Reshaping a minibinder against a Paenibacillus sensor histidine kinase

The target, a sensor histidine kinase (or part of one) from an unclassified Paenibacillus: MPTPKGVYEDVFRNMNEICKKLDRHEEERKRLDQMREEWISNVSHDMKTPLASIQGYAEFINDSATDLTAQELQEYTSIIKSKSMYMKDLLDDLNLTMRLRNHQLSSNRPIINAKTPERGHFSNVSIFRVQFIHTLQ

The starting binder, 68 residues long: DDEDEDEMSEELQELMEEFDELLERLDRIQENQDPDDPDFFPDLREVVKLIAQTFTAIEEEFEKQFSQ

Backbone model:
Amino acid sequence: MPTPKGVYEDVFRNMNEICKKLDRHEEERKRLDQMREEWISNVSHDMKTPLASIQGYAEFINDSATDLTAQELQEYTSIIKSKSMYMKDLLDDLNLTMRLRNHQLSSNRPIINAKTPERGHFSNVSIFRVQFIHTLQ
Amino acid sequence: DDEDEDEMSEELQELMEEFDELLERLDRIQENQDPDDPDFFPDLREVVKLIAQTFTAIEEEFEKQFSQ
Repeated sequence: MPTPKGVYEDVFRNMNEICKKLDRHEEERKRLDQMREEWISNVSHDMKTPLASIQGYAEFINDSATDLTAQELQEYTSIIKSKSMYMKDLLDDLNLTMRLRNHQLSSNRPIINAKTPERGHFSNVSIFRVQFIHTLQ
Repeated sequence: DDEDEDEMSEELQELMEEFDELLERLDRIQENQDPDDPDFFPDLREVVKLIAQTFTAIEEEFEKQFSQ
């Protein structure tokens, strides 16, 4: 392409710099999206091992509850608790990171202090949903 | 476009809250171990079963939301 001279050369140079800046912003956005997708995929994959452990120990407790020693019962329930807390902490960290990213991108407003989200009422609807899912499996 | 993918769904968040309440319920059972209580083993079996079921539902809902 022929390059215009003088004032038009400065205009074309400025437009090229704007295009480079826009390309750089698009690449940054794509990189951040890739990192998020990898993190979500890692969390999804990492849930499968503690879930299998929890299911296995829950079966032991249900099948052997009258035959388990107090020490065995305490050990198995502590493993269930430990695996469950690990995954809950991981999911809470992901949820918090997603909320902070949304806030940074879209708002100058202060976040309402939600250190403890109001504990969703433990309602009959929630229990019914879990039991309903179990019946379908 | 991408705003829906940047948040966990309300259904997933509700399941996570139920899971947390089940963990607290397990803690209470573990702290108040009384083998003479006829409800001890049934309550423990129920909570452990609900924990496994709720975590399964969380994993399924997470896959549903983020695997598109």

The site was largely helical. Target residues I40, V43, M47, L51, I54, M87, L91, L94 and M98 formed a hydrophobic stretch, with charged side chains such as R36, K48, K81 and K88 nearby, and the surface continued toward L73 and T77. The binder met it with an N-terminal loop and two helices.

All structures and binding effects here were computed, and only experiments could confirm them. Each trial was built on and compared with the best design so far, called the reference.

Trial 1. E11→L with E24→F, and the predicted consequence for complex formation: a loss. Neither position, both in the binder's first helix, had a steady target contact before or after. Yet the binder shifted: its M8 left the target's L91 and L94, while its F19 moved from target S84 to M87 and L91. Local contacts did not explain the move, and the starting design remained the reference.

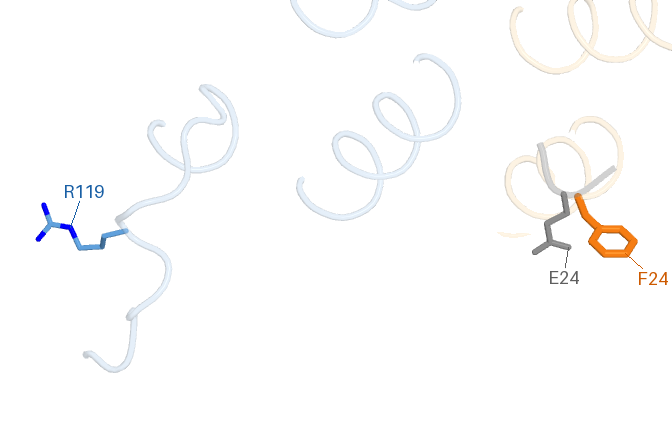
E24→F near target R119, with the old side chain in gray, the new one in orange and the target in blue. Only one of the repeated predictions is pictured each time, with dashes for its possible hydrogen bonds; the description keeps to bonds found in a majority of the models.

Trial 2. Under E5→A and E18→L, interaction with the target was predicted to be strongly disfavoured. The binder's E5, in the N-terminal loop, had only grazed target M98, and its E18, in the first helix, had no lasting contact. The variant could not be placed on the target with confidence. Such sparse contacts offered no explanation, and neither substitution could be singled out.

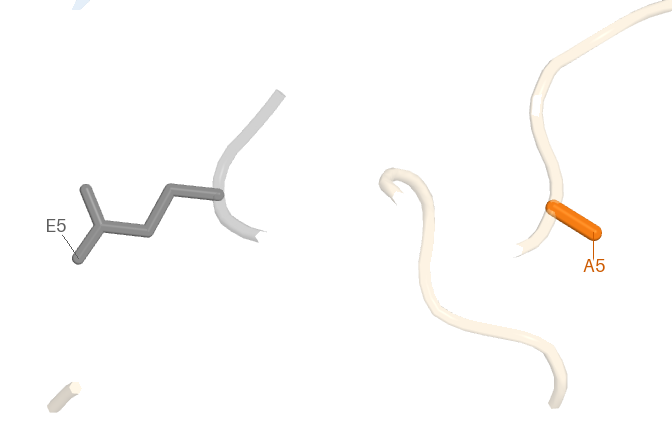
E5→A laid onto the reference pose, with no target residue near enough to draw.

Trial 3. The E5→P form gripped the target more tightly in the prediction and became the reference. Proline gave up the glancing contact with target M98 and made no steady one of its own, while the binder's R45 gained a backbone hydrogen bond to target N62. Proline restricts backbone motion, so it may have steadied the loop. Evidently position 5 did not need glutamate.

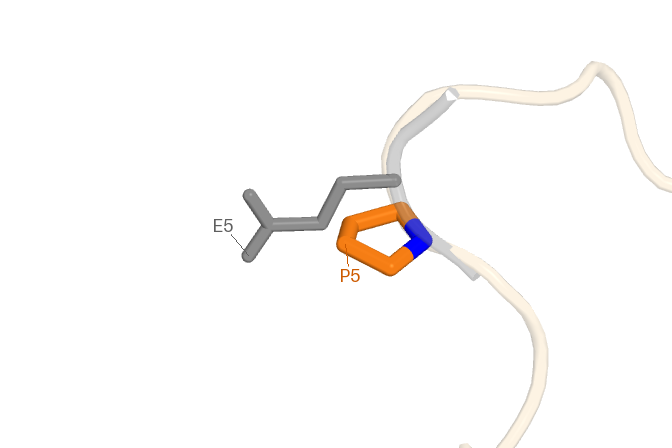
E5→P, with no target residue within drawing distance.

Trial 4. Honestly, the I51→M, E59→I mutant looked like a big step backward in predicted binding. Both positions lay in the second helix. I51 had brushed the target's I54, I80 and S84, and methionine settled against S84. E59 had rested on target M47 and L51, whereas isoleucine only skimmed S44, L91 and L94 in a shifted pose, with the binder's M8 again displaced. The shorter, branched isoleucine may have fitted poorly, but it was not tested alone.

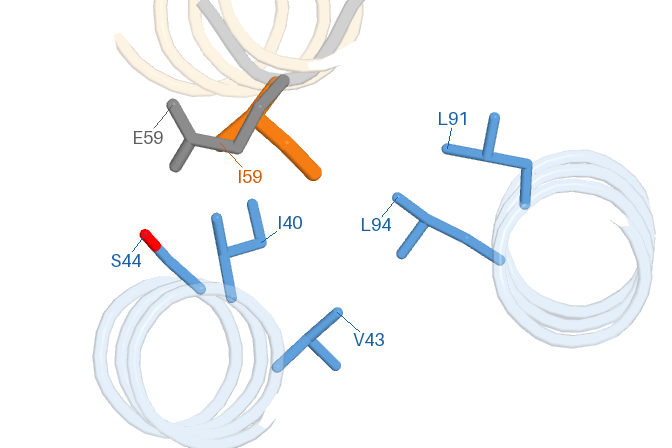
E59→I with target I40, V43, S44, L91 and L94, the old binder laid onto the new pose.

Trial 5. For the F62→R variant, the modelled interface bound far worse. The binder's F62, in the second helix, had nestled among the target's I40, V43, S44, M47, L91 and L94. With arginine there, no reliable binding arrangement emerged. Burying a charge is costly, and this mostly hydrophobic pocket probably had nothing to offer in return.

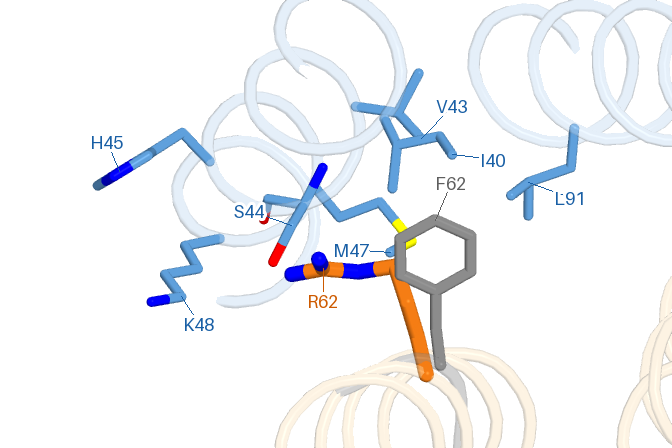
F62→R laid onto the reference pose, among target I40, V43, S44, H45, M47, K48 and L91.

Trial 6. The E63→K variant was expected to show weaker binding than the reference. The binder's E63, next along the second helix, had hydrogen-bonded to target S44 and formed a salt bridge with K48. Lysine still touched S44, but without the hydrogen bond, and it put a positive charge near K48. Trading attraction for repulsion likely contributed to the loss, and the pose shifted much as in trial 1.

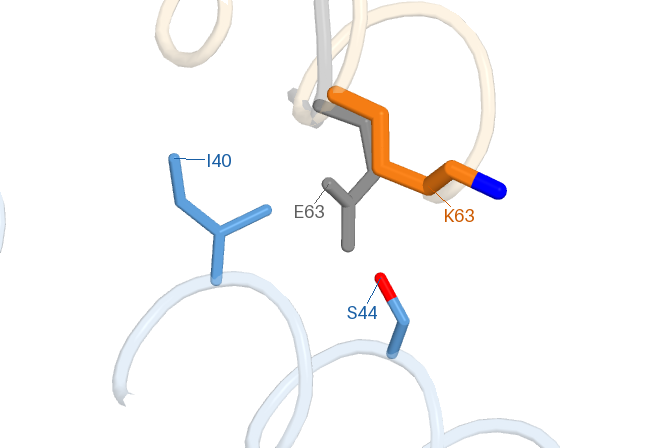
E63→K beside target I40 and S44, the old binder laid onto the new pose.

Trial 7. Q30→V and its computed effect on complex formation: a large loss. Glutamine and valine at this first-helix position both lay against target T77, but the binder moved, and its M8 lost target L91, L94 and N95. In the starting design Q30 had hydrogen-bonded to T77, which a valine side chain cannot do. Valine also suits helices less well, though the local contacts established neither explanation.

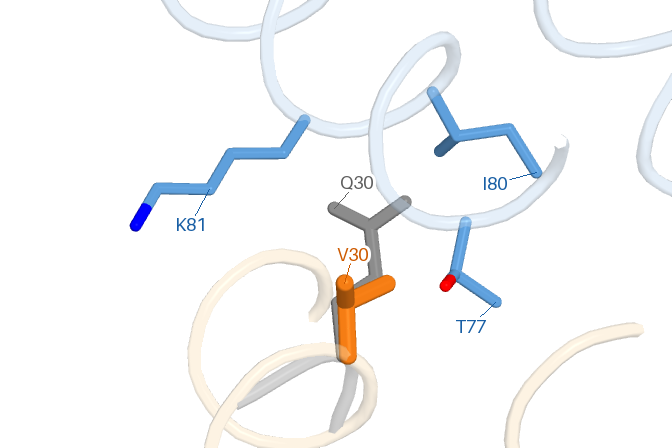
Q30→V with target T77, I80 and K81, the old binder laid onto the new pose.

Trial 8. With F66→M, the modelled interaction was heavily disfavoured. Near the end of the second helix, the binder's F66 had spanned target I40 and M98. Methionine kept I40 but touched E37 in place of M98, and the binder slid, once more pulling its M8 off target L91 and L94. A flexible chain seemed a poor stand-in for the broad, rigid ring.

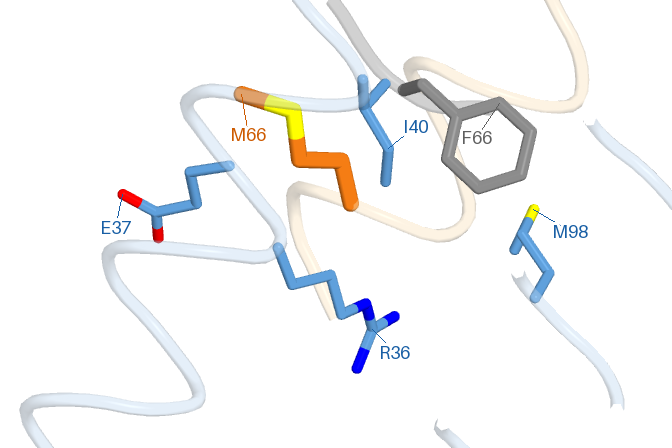
F66→M with target R36, E37, I40 and M98.

Trial 9. The form carrying D20→N and L23→A was predicted to hold the target much less tightly. In the first helix, aspartate and asparagine at position 20 both made only slight contact with target K88. L23 had leaned on target S84 and M85, and alanine reached neither. The binder's R45 also lost its hydrogen bonds to target I61 and N62. Lost packing was a plausible cause, but the removed charge could have mattered too.

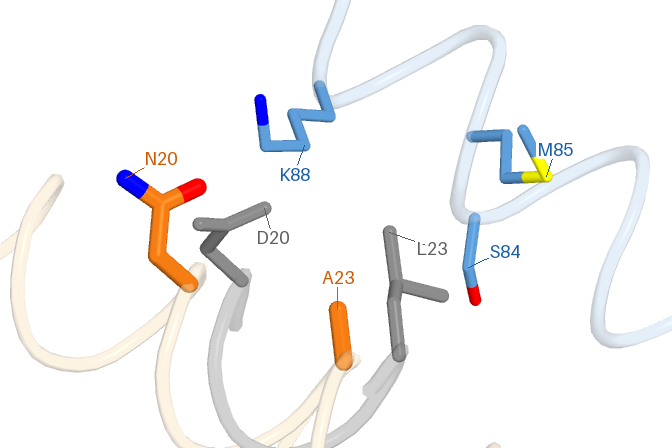
D20→N and L23→A facing target S84, M85 and K88.

Trial 10. The M16→Y mutant looked like a major setback in the calculations. The binder's M16, in the first helix, had fitted against target K88, L91 and D92. Tyrosine kept L91 and hydrogen-bonded to D92, but lost K88. Meanwhile the binder's M8 lost target L91, and its L23 lost target M85. The stiff ring may have disturbed more packing than a hydrogen bond could repay.

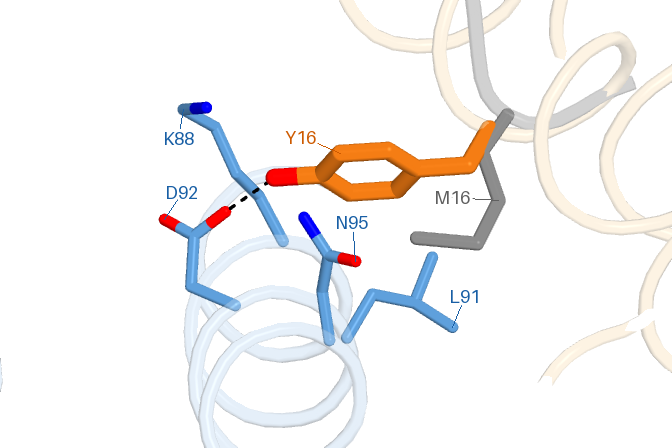
M16→Y with target K88, L91, D92 and N95.

Trial 11. For M8→F, the interface was predicted to bind better, and this variant became the reference. Methionine at this binder loop position had covered target L91, L94 and N95. Phenylalanine kept those contacts and reached M98 as well. Its larger, flat surface probably suited this hydrophobic patch, from which methionine had slipped in several earlier variants.

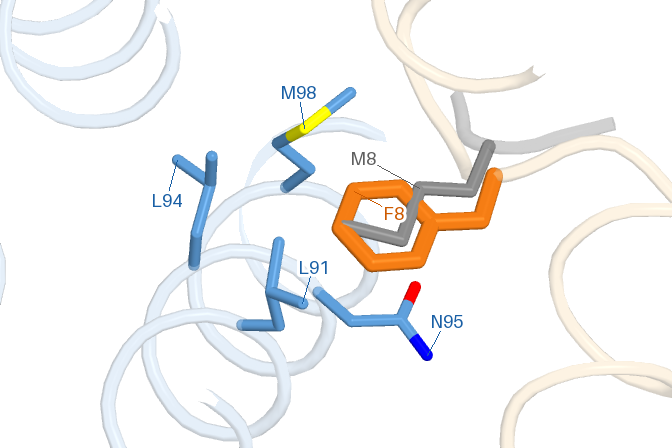
M8→F against target L91, L94, N95 and M98.

Trial 12. The F66→L variant was expected to bind far more weakly than the reference. Leucine retained target I40 but lost M98, and the binder's F55 lost its contact with target M47. Methionine had also fallen short at position 66, so hydrophobicity alone seemed insufficient. The size and shape of phenylalanine probably mattered.

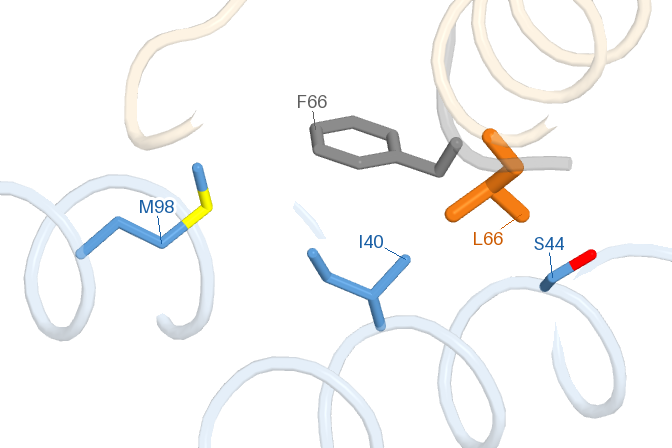
F66→L with target I40, S44 and M98.

Trial 13. L44→F with F55→A, and the modelled consequence for complex formation: a gain. In the second helix, F44 touched target L73 and T77 just as leucine had. A55 kept target I54 and M87 but gave up M47 and L51. The binder's P35 and F40 both picked up target A70, and its D20 replaced M16 against target K88. Removing one ring and adding another may have seated the helix better, though neither substitution could take the credit alone. Both were carried into the new reference.

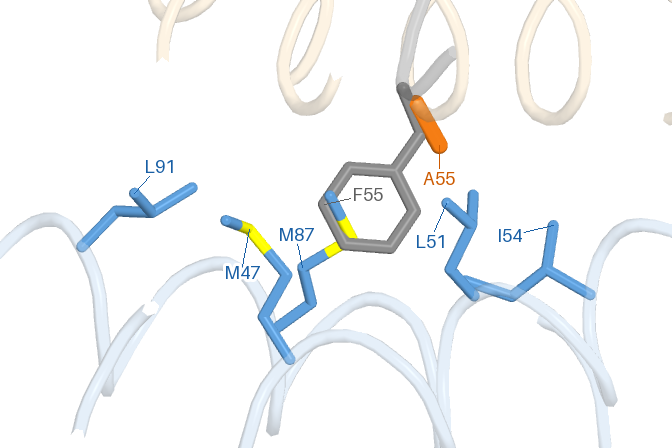
F55→A with target M47, L51, I54, M87 and L91.

Trial 14. Under D6→Y, the predicted interaction was essentially unaffected, so the reference stood. In the binder's loop, D6 had touched target R36, M98 and N102 and formed salt bridges with R36 and R101. Tyrosine lost the bridges but lay against R36, E37, I40 and M98, hydrogen-bonding to E37. The binder's F66 lost target M98. Gains and losses may simply have cancelled.

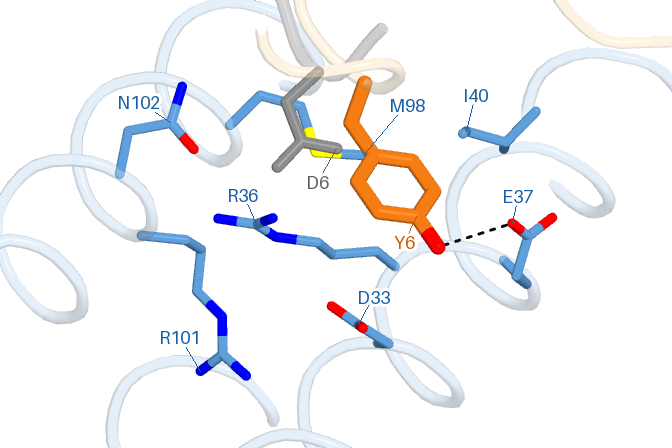
D6→Y among target D33, R36, E37, I40, M98, R101 and N102.

Trial 15. The E7→Y, F19→L form gripped about as tightly as the reference in the prediction and was not kept. In the loop, E7 had grazed target M98 and N102, whereas tyrosine rested on N95 and M98 and made a backbone hydrogen bond to N95. In the first helix, F19 had contacted target S84 and K88, but leucine only brushed S84. The binder's D6 swapped its salt bridges for a hydrogen bond to target N95, and its F66 lost target M98. Opposing effects could have been hidden in the pair.

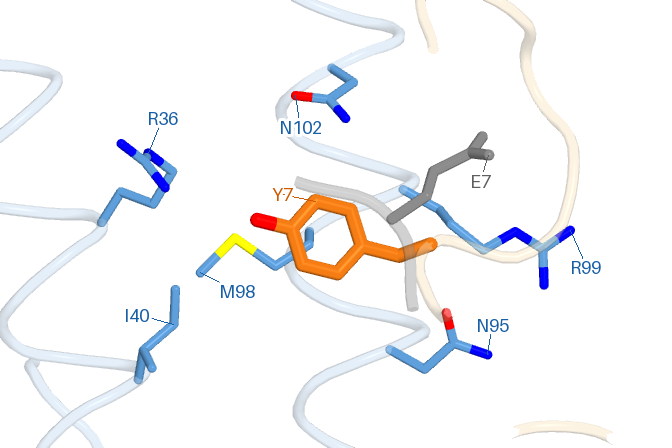
E7→Y with target R36, I40, N95, M98, R99 and N102.

Trial 16. The D6→L mutant looked like a wash for predicted binding, leaving the reference in place. Leucine touched only target R36, giving up M98, N102 and both salt bridges without any apparent compensation. Together with the tyrosine result, this suggested that the bridges contributed little, as is common for charge pairs exposed to water.

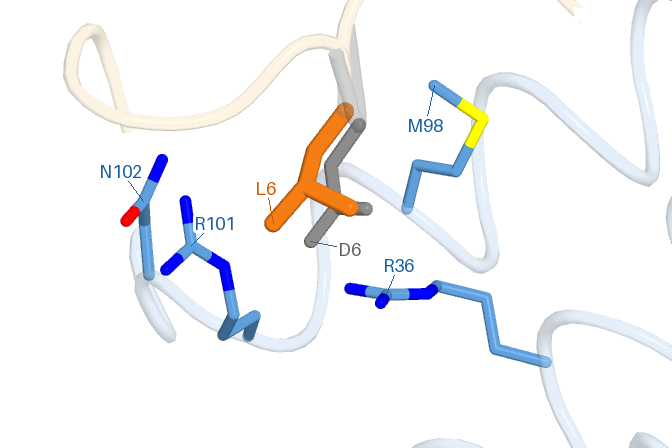
D6→L with target R36, M98, R101 and N102.

The best design came from trial 13 and carried E5→P, M8→F, L44→F and F55→A. Its modelled interface was confident, and its predicted binding was far better than at the start.

The final sequence: DDEDPDEFSEELQELMEEFDELLERLDRIQENQDPDDPDFFPDFREVVKLIAQTATAIEEEFEKQFSQ

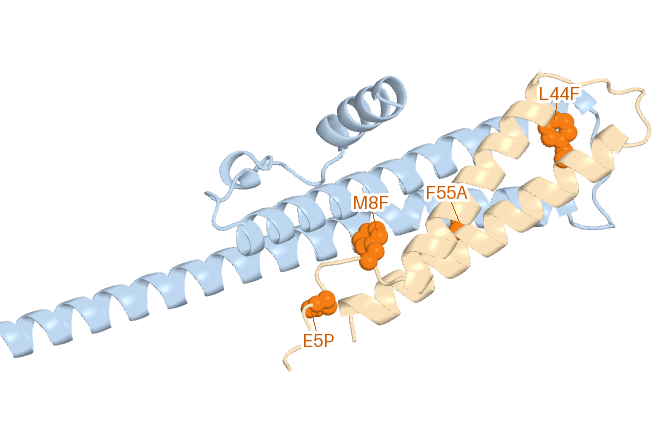
The final complex, with the target in pale blue, the binder in pale orange and the substituted side chains as orange spheres.

For this target, the predictions favoured phenylalanine at three binder positions: 62 in the pocket lined by target I40, V43, M47, L91 and L94, 66 across I40 and M98, and 8 over L91, L94 and N95. They preferred flexible methionine to tyrosine at binder position 16, an acid at 63 facing target S44 and K48, glutamine over valine at 30, and proline at 5. Binder F44 and A55 were supported only as a pair, as was retaining D20 with L23 and I51 with E59. Position 6 accepted acidic, aromatic and aliphatic side chains alike.

The changes to avoid, by these predictions, were burying a charge at 62, placing a positive charge at 63, replacing the ring at 66 with an aliphatic chain, and introducing hydrophobic residues in place of first-helix glutamates that made no steady contact with the target.